Antibody Fv designs against a KH domain of rat far upstream element-binding protein 2

Target sequence: GGEMTFSIPTHKCGLVIGRGGENVKAINQQTGAFVEISRQLPPNGDPNFKLFVIRGSPQQIDHAKQLI

Starting heavy (HC) and light (LC) variable domains, each numbered sequentially: VH: EVQLVESGGGLVQPGGSLRLSCAASGYTFSDYAMNWVRQAPGKGLEWVGRIIPQYEFDQYSGKFKGRFTISADTSKNTAYLQMNSLRAEDTAVYYCARLPVGDEDETDVWGQGTLVTVSS VL: DIQMTQSPSSLSASVGDRVTITCRSSQSLLDSDGDSYLEWYQQKPGKAPKLLIYKASNLQSGVPSRFSGSGSGTDFTLTISSLQPEDFATYYCFQDFDDVATFGQGTKVEIK

This is the structural model for those sequences.
Amino acid sequence: GGEMTFSIPTHKCGLVIGRGGENVKAINQQTGAFVEISRQLPPNGDPNFKLFVIRGSPQQIDHAKQLI
Amino acid sequence: EVQLVESGGGLVQPGGSLRLSCAASGYTFSDYAMNWVRQAPGKGLEWVGRIIPQYEFDQYSGKFKGRFTISADTSKNTAYLQMNSLRAEDTAVYYCARLPVGDEDETDVWGQGTLVTVSS
Amino acid sequence: DIQMTQSPSSLSASVGDRVTITCRSSQSLLDSDGDSYLEWYQQKPGKAPKLLIYKASNLQSGVPSRFSGSGSGTDFTLTISSLQPEDFATYYCFQDFDDVATFGQGTKVEIK
Repeated sequence: GGEMTFSIPTHKCGLVIGRGGENVKAINQQTGAFVEISRQLPPNGDPNFKLFVIRGSPQQIDHAKQLI
Repeated sequence: EVQLVESGGGLVQPGGSLRLSCAASGYTFSDYAMNWVRQAPGKGLEWVGRIIPQYEFDQYSGKFKGRFTISADTSKNTAYLQMNSLRAEDTAVYYCARLPVGDEDETDVWGQGTLVTVSS
Repeated sequence: DIQMTQSPSSLSASVGDRVTITCRSSQSLLDSDGDSYLEWYQQKPGKAPKLLIYKASNLQSGVPSRFSGSGSGTDFTLTISSLQPEDFATYYCFQDFDDVATFGQGTKVEIK
């Protein structure tokens, strides 16, 4: 398995996560990947972004990335 | 069996601060958003904000942005509402609530509410 | 924030009456799947609110069938087909469409 990190603007995180986390849960179930949000700040410490981590096989990661 | 209990309300002077707690039991705390909703005496319901504890993802009504902070401690199954720079208009009963999302949800669960009075 | 406007603000009714409450949002609550993210809550004095209807028209488990919801997009209605003594309460619509949720101002249903 591998992992990928990427930044999403904080004001767009609601669209990715869903109101109760349901969008992330659905992505994980559909792809077999594991998407989570890092507690660490992005590079440069910019609070206007959140770091996302996707873990899985390369195919699972690519599929999850496309759904996001 | 699912239960939410608020605490930390009381009397505070204008400009003061107060932290409310919402202790949760009977479900997997980190899997569900926790909402804060308030109600001034004789007034309607007002959504304050929410947190999704698993992601530490908090959202707020624009009315409270900058003065109120919502957080969670998943090791204690507890959500918090930190209120700063309190004003008389913040006097209200504050509820925590697990509200449904989607077709898979359980019923709504509310705490009993905790009263915050902001007065000289 | 999406504004939610209820009508009427209050009403008086007798047991057995049909009661209709409306709610209008300042923008559409309809998602790409055809669901409207509109809920109805009941609140009695001194008590926490209780969910009645979710996604505009779905009756929550344990809620009597005399309650129904209708509407889509921006215009929604809660109907109580035959008002019972326990239905005298304040009713709120609630939207949770995007990152900020909003309650309507409430409708108080009083005994005549």

All structures and binding effects described here come from computation, and none has been measured.

The first design puts tyrosine in place of HC Asp31, methionine in place of HC Phe57, tyrosine in place of HC Val101 and tryptophan in place of LC Asp96. The starting antibody has no reliable placement on the target, so these residues have no assignable partners. The combination is computed to be unfavorable. The mutant is no easier to place, leaving no contacts to explain the result, and the start remains the parent sequence.

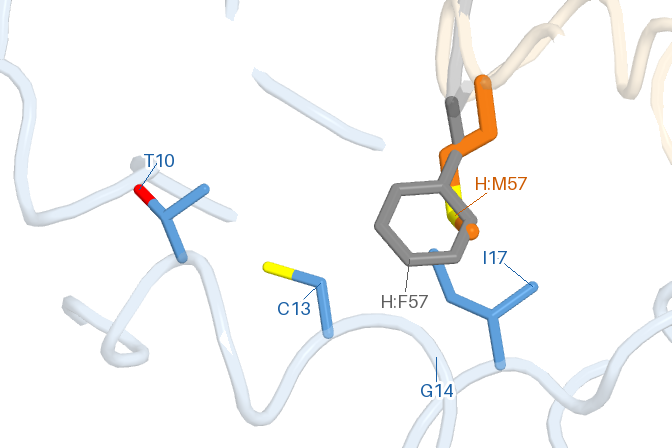
Methionine in place of HC Phe57 with target Cys13, Gly14 and Ile17, showing the old side chain in gray, the new in orange and the target in blue. Dashes in these pictures mark polar contacts in a single prediction; only those that persist from model to model count as bonds in the text.

Next come glutamine in place of HC Phe57, in CDR-H2, and tyrosine in place of LC Asp98, in CDR-L3, again with no known contacts to lose. This pair is also computed to be unfavorable and is dropped. The binding mode stays unresolved, so no structural reason can be given.

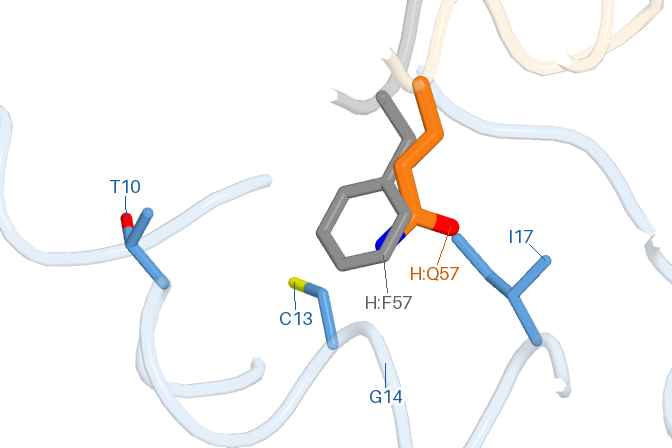
Glutamine in place of HC Phe57, with target Cys13, Gly14 and Ile17.

Another design combines tyrosine in place of HC Glu56, threonine in place of HC Val101, arginine in place of HC Asp103 and tyrosine in place of LC Asp31, all without assigned partners so far. Computed to be favorable, it becomes the parent sequence, and a defined complex emerges. HC Tyr56 lies against target Arg39 and LC Tyr31 against target Arg19. The HC Thr101 backbone hydrogen bonds to that same Arg19, while HC Arg103 finds no lasting partner. Aromatic faces suit arginine's flat, charged end, which may explain the gain, though no mutation can be credited alone.

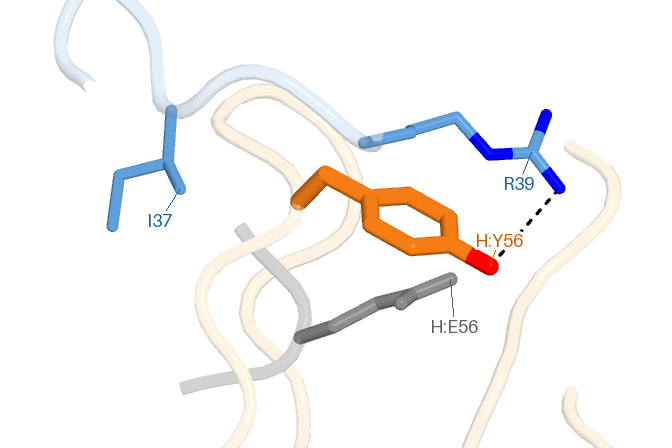
Tyrosine in place of HC Glu56, with target Ile37 and Arg39.

The following design carries serine in place of HC Tyr55, leucine in place of HC Tyr56, tryptophan in place of LC Tyr37 and lysine in place of LC Asp99. In the parent sequence, HC Tyr55 rests on target Gly21, Val24 and Lys25 and bonds backbone to backbone with target Ile37. HC Tyr56 covers target Arg39, LC Tyr37 covers target Arg19, and LC Asp99 grazes target Thr10, His11 and Gly14. The set is computed to be strongly unfavorable and is discarded. The complex loses definition, perhaps because two rings leave CDR-H2 while a positive charge arrives near an already basic surface.

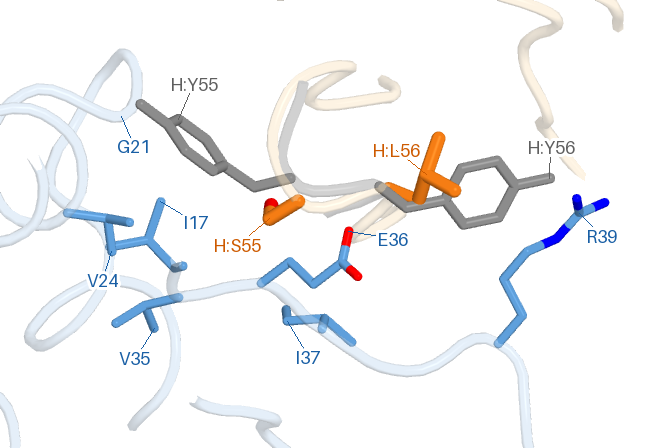
Serine in place of HC Tyr55 and leucine in place of HC Tyr56, overlaid on the parent pose with target Val24, Ile37 and Arg39.

Leucine in place of HC Phe57 is then paired with tryptophan in place of LC Tyr37. The phenylalanine sits against target Cys13, Gly14, Ile17 and Ile37, and the tyrosine against target Arg19. The computed effect is strongly unfavorable, and the parent sequence stands. No dependable pose remains. Leucine may cover the hydrophobic patch less fully than a flat ring, or tryptophan may crowd the arginine.

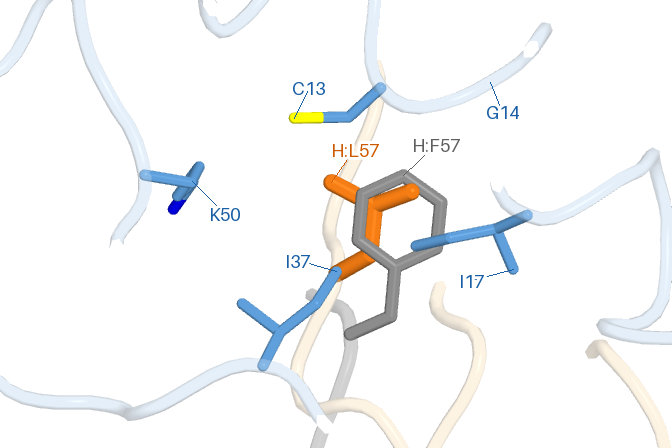
Leucine in place of HC Phe57, with target Cys13, Gly14, Ile17 and Ile37.

The next mutations are leucine in place of HC Gln54 and histidine in place of LC Asp96. The glutamine only brushes target Phe34 and Glu36, while the aspartate holds target Arg19 through a salt bridge and a backbone hydrogen bond. Together they are computed to be favorable, and both enter the parent sequence. HC Leu54 now packs against target Phe34, and LC His96 keeps the backbone bond but not the salt bridge. A nonpolar partner for the exposed phenylalanine plausibly outweighs the lost charge pair, although the mutations are not tested separately.

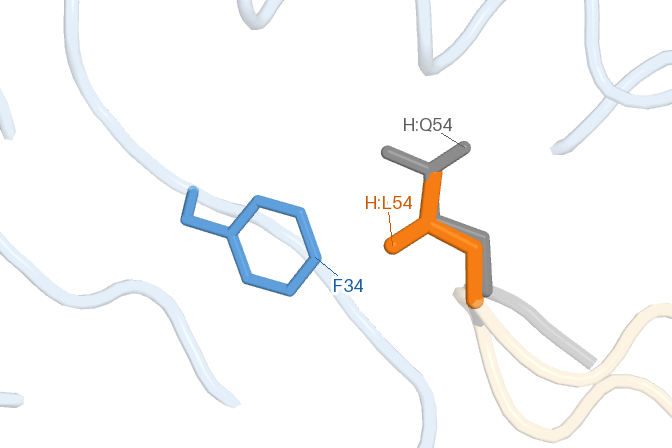
Leucine in place of HC Gln54, with target Phe34.

Histidine in place of HC Leu54, the partner of target Phe34, is tried with tyrosine in place of LC Phe97, whose backbone bonds to target Arg19. This design is computed to be strongly unfavorable and is set aside. Its orientation on the target is uncertain. The more polar histidine may suit the phenylalanine less well, or the added hydroxyl may shift CDR-L3.

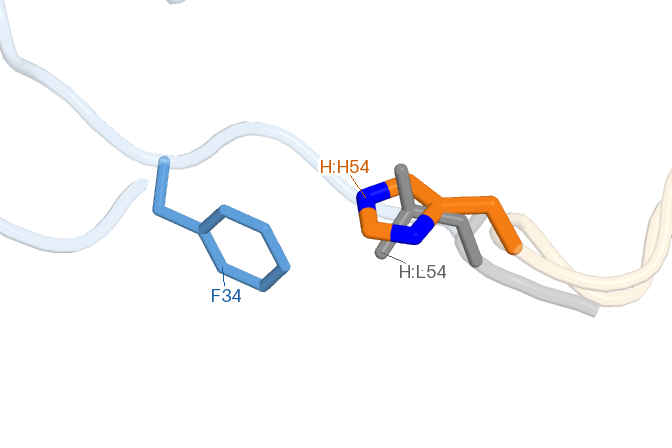
Histidine in place of HC Leu54, with target Phe34.

Two CDR-H2 neighbors change next, with aspartate in place of HC Tyr56 and methionine in place of HC Phe57. The tyrosine lies on target Arg39 and the phenylalanine on target Cys13, Gly14, Ile17 and Ile37. The result is computed to be very unfavorable, so neither is kept. No clear pose survives. Aspartate could in principle pair with arginine, but a short acid and a flexible methionine probably cannot replace the surface of two rings.

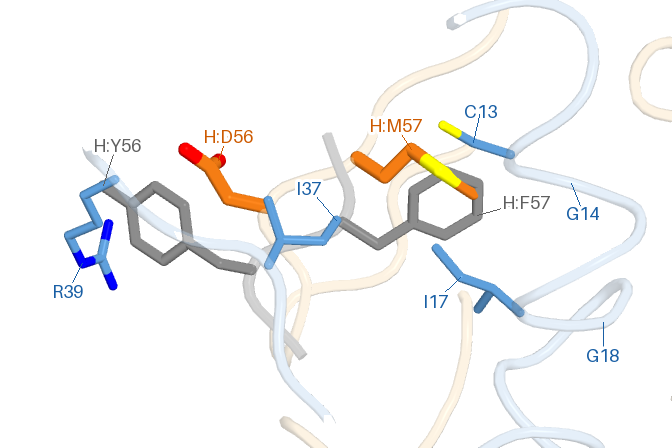
Aspartate in place of HC Tyr56 and methionine in place of HC Phe57, with target Ile17, Ile37 and Arg39.

A further design has leucine in place of HC Tyr55 and leucine in place of LC Phe97. The tyrosine now contacts target Gly21, Val24 and Phe34 and retains its backbone bond to target Ile37, and the phenylalanine's backbone bonds to target Arg19. Computation finds the pair strongly unfavorable, leaving the parent sequence unchanged. The antibody no longer settles in one position. Leucine can form the same backbone bonds, so the rings may matter for packing or for holding their loops in shape.

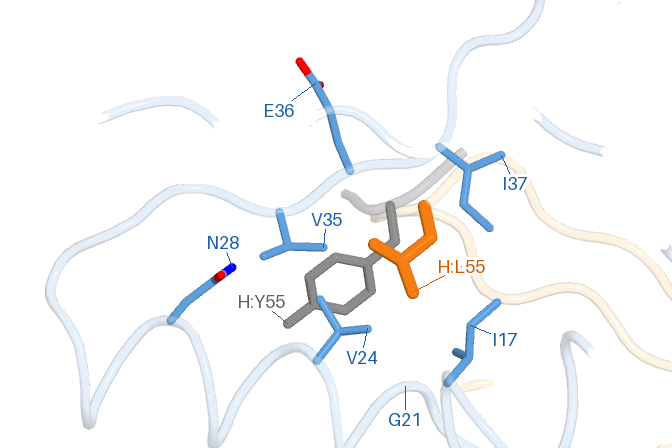
Leucine in place of HC Tyr55, with target Gly21, Val24 and Ile37.

Methionine in place of HC Tyr55, with the contacts just described, is next combined with tyrosine in place of HC Thr101, which rests on target Gly20. These mutations are computed to be highly unfavorable and are not retained. The pose is again unresolved. Like serine and leucine, methionine lacks the broad ring of HC Tyr55, and a tyrosine at HC 101 may be too bulky against the target's glycine-rich loop.

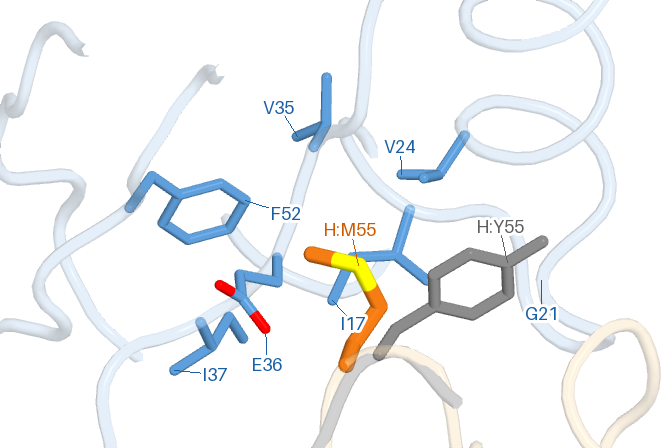
Methionine in place of HC Tyr55, with target Gly21, Val24 and Ile37.

Tyrosine in place of HC Ala33, in CDR-H1, comes with glycine in place of LC Ala101, in CDR-L3. Neither alanine has a steady target contact. The design is computed to be favorable and becomes the parent sequence. HC Tyr33 lightly touches target Ile17, Gly18 and Arg19, and the glycine makes no lasting contact. Elsewhere, HC Phe57 and the HC Asp58 backbone gain contacts with target Lys50, LC His96 adds a hydrogen bond to target Arg19, and HC Ile52 leaves target Gly20. The benefit may therefore come from a small resettling of the interface, caused by either mutation or both.

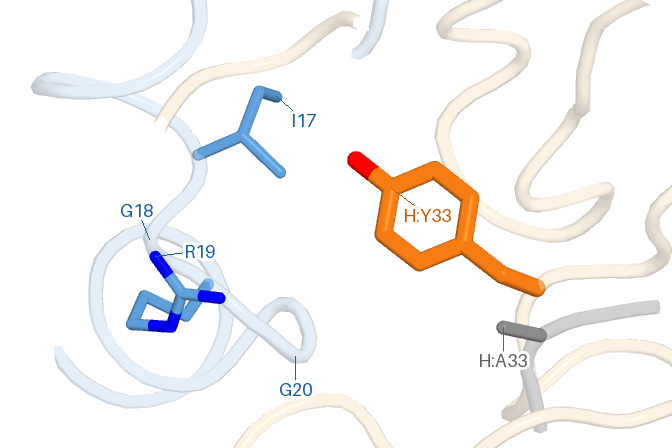
Tyrosine in place of HC Ala33, with target Ile17, Gly18, Arg19 and Gly20.

Serine in place of HC Thr107 and threonine in place of LC Asp98 also alter residues with no steady target partner. The outcome is computed to be unfavorable, and both are dropped. The serine stays clear of the target, while LC Thr98 packs on target Arg19. HC Tyr33 gains contact with target Gly20 and LC Tyr31 bonds to target Glu22, but LC Asp99 loses a hydrogen bond to the target Gly14 backbone. That loss, or the removal of an acid near a basic surface, may outweigh the additions.

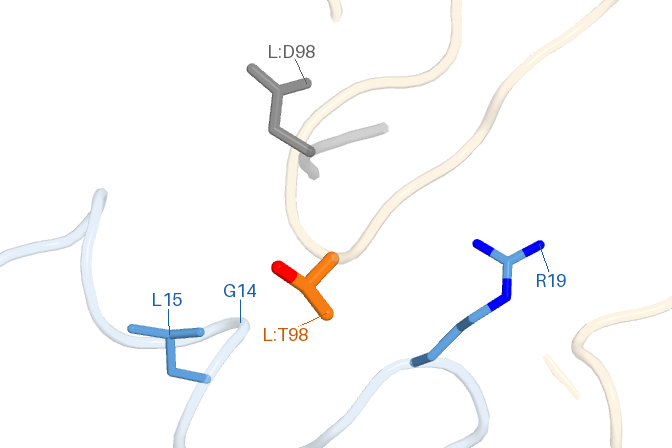
Threonine in place of LC Asp98, with target Gly14, Leu15 and Arg19.

Leucine in place of HC Phe57 returns, now with aspartate in place of HC Thr101. The phenylalanine spans target Cys13, Gly14, Ile17, Ile37 and Lys50, while the threonine packs on target Arg19 and Gly20 and bonds to the arginine through its backbone. A strongly unfavorable effect is computed, and the parent sequence is kept. The complex cannot be placed reliably. Leucine may again underfill the patch, and aspartate may be costly to bury against the target loop.

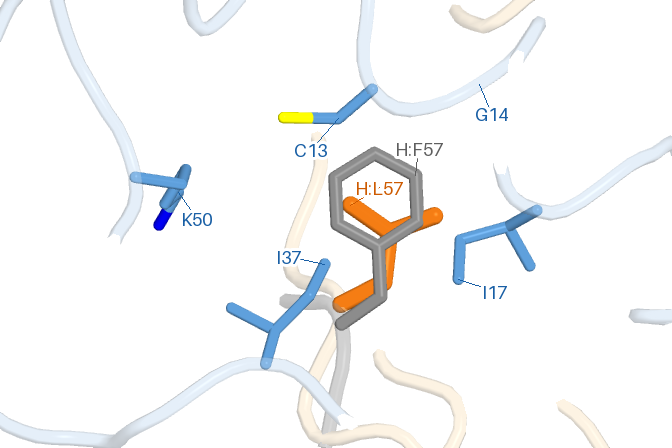
Leucine in place of HC Phe57, with target Cys13, Ile17, Ile37 and Lys50.

Next, phenylalanine in place of HC Tyr56 accompanies tryptophan in place of LC Tyr31. These tyrosines lie on target Arg39 and Arg19, respectively. The exchange is computed to be strongly unfavorable and is not adopted. Both new rings still meet their arginines, and HC Phe56 also touches target Glu36, so the contacts do not explain the loss. Tyrosine's hydroxyl or its particular shape may matter at one or both sites.

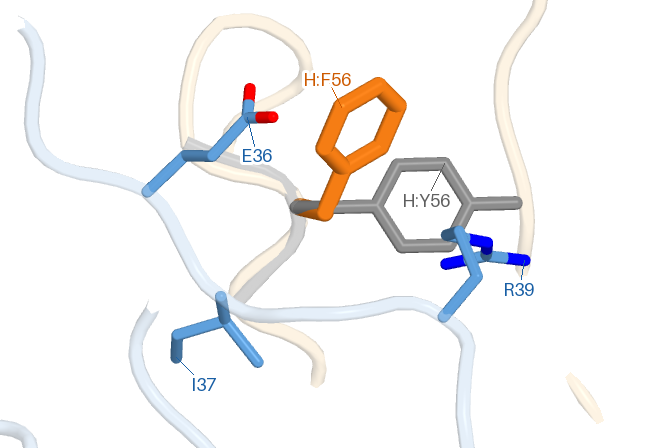
Phenylalanine in place of HC Tyr56, with target Glu36, Ile37 and Arg39.

In CDR-H3, aspartate in place of HC Glu104 is joined by aspartate in place of HC Glu106. Neither glutamate holds a target contact. The design is computed to be roughly neutral, and the parent sequence stays. The shorter acids keep the same charge and likewise engage nothing, which probably accounts for the result.

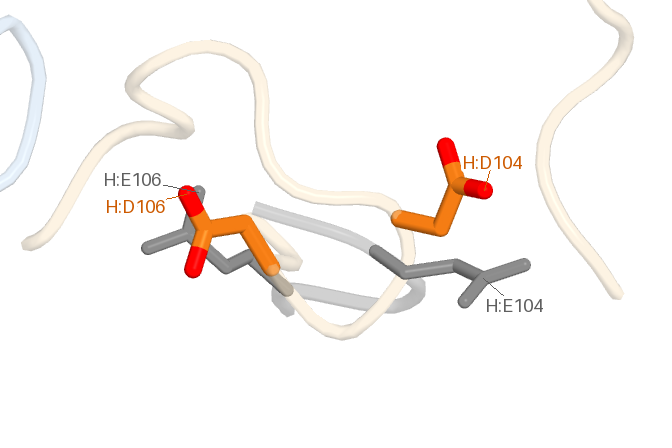
Aspartate in place of HC Glu104 and of HC Glu106, with no target residue near enough to draw.

Aspartate in place of HC Glu104 is also tried with asparagine in place of LC Ser36, a CDR-L1 residue that likewise has no steady partner. This too is computed to be about neutral and is not carried forward. Neither new side chain engages the target, so conservative changes here appear to be tolerated.

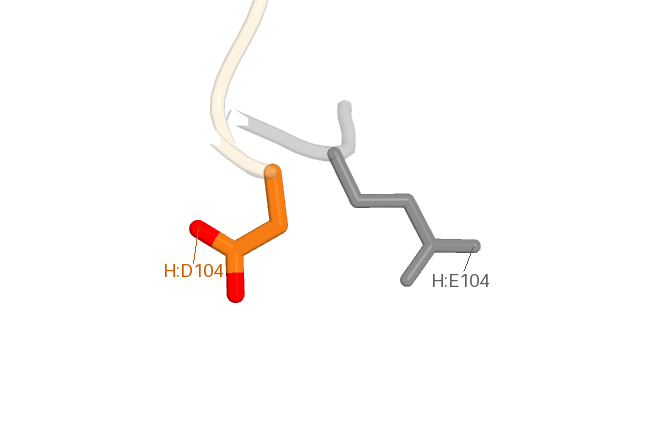
Aspartate in place of HC Glu104, with no target residue near enough to draw.

The best design overall carries HC Tyr33, Leu54, Tyr56, Thr101 and Arg103 with LC Tyr31, His96 and Gly101. It is computed to be far more favorable than the start, although its predicted interface has only moderate confidence.

Final sequence: VH: EVQLVESGGGLVQPGGSLRLSCAASGYTFSDYYMNWVRQAPGKGLEWVGRIIPLYYFDQYSGKFKGRFTISADTSKNTAYLQMNSLRAEDTAVYYCARLPTGREDETDVWGQGTLVTVSS VL: DIQMTQSPSSLSASVGDRVTITCRSSQSLLYSDGDSYLEWYQQKPGKAPKLLIYKASNLQSGVPSRFSGSGSGTDFTLTISSLQPEDFATYYCFQHFDDVGTFGQGTKVEIK

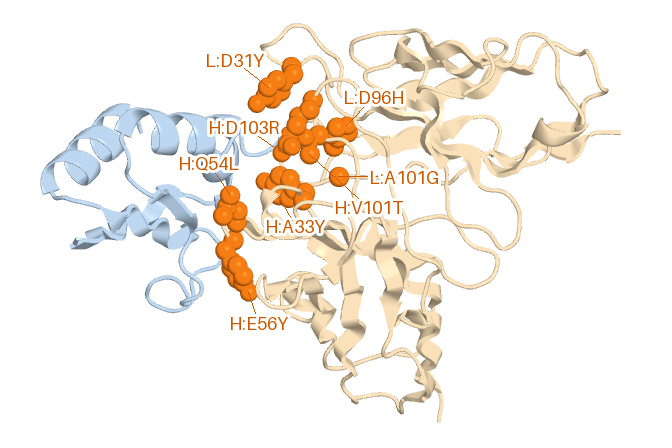
The final complex, with the target in pale blue, the antibody in pale orange and side chains that differ from the start as orange spheres.

The predictions favor an interface built on two regions. In CDR-H2, they favor a nonpolar leucine at HC 54 against target Phe34, and tyrosine at HC 55 over target Gly21, Val24 and Phe34, its backbone bonded to target Ile37. HC 56 suits tyrosine against target Arg39, and HC 57 suits phenylalanine on the patch around target Gly14, Ile17 and Ile37. HC Asp58 adds a salt bridge to target Lys50.

The second region surrounds target Arg19 and Gly20. Here the predictions favor tyrosines at LC 31 and 37 against the arginine, backbone hydrogen bonds from LC His96, LC Phe97 and HC Thr101, and a compact, uncharged side chain at HC 101. HC Arg103 bonds to the target Gly20 backbone in the final model, and LC Asp99 to that of target Gly14.

The predictions argue against removing the rings at HC 55 to 57, enlarging LC Tyr31 or Tyr37 to tryptophan, adding bulk or charge at HC 101, and giving up the acids at LC 98 and 99. Every design combines mutations, so these preferences are inferred from groups of changes and are not established for any single position.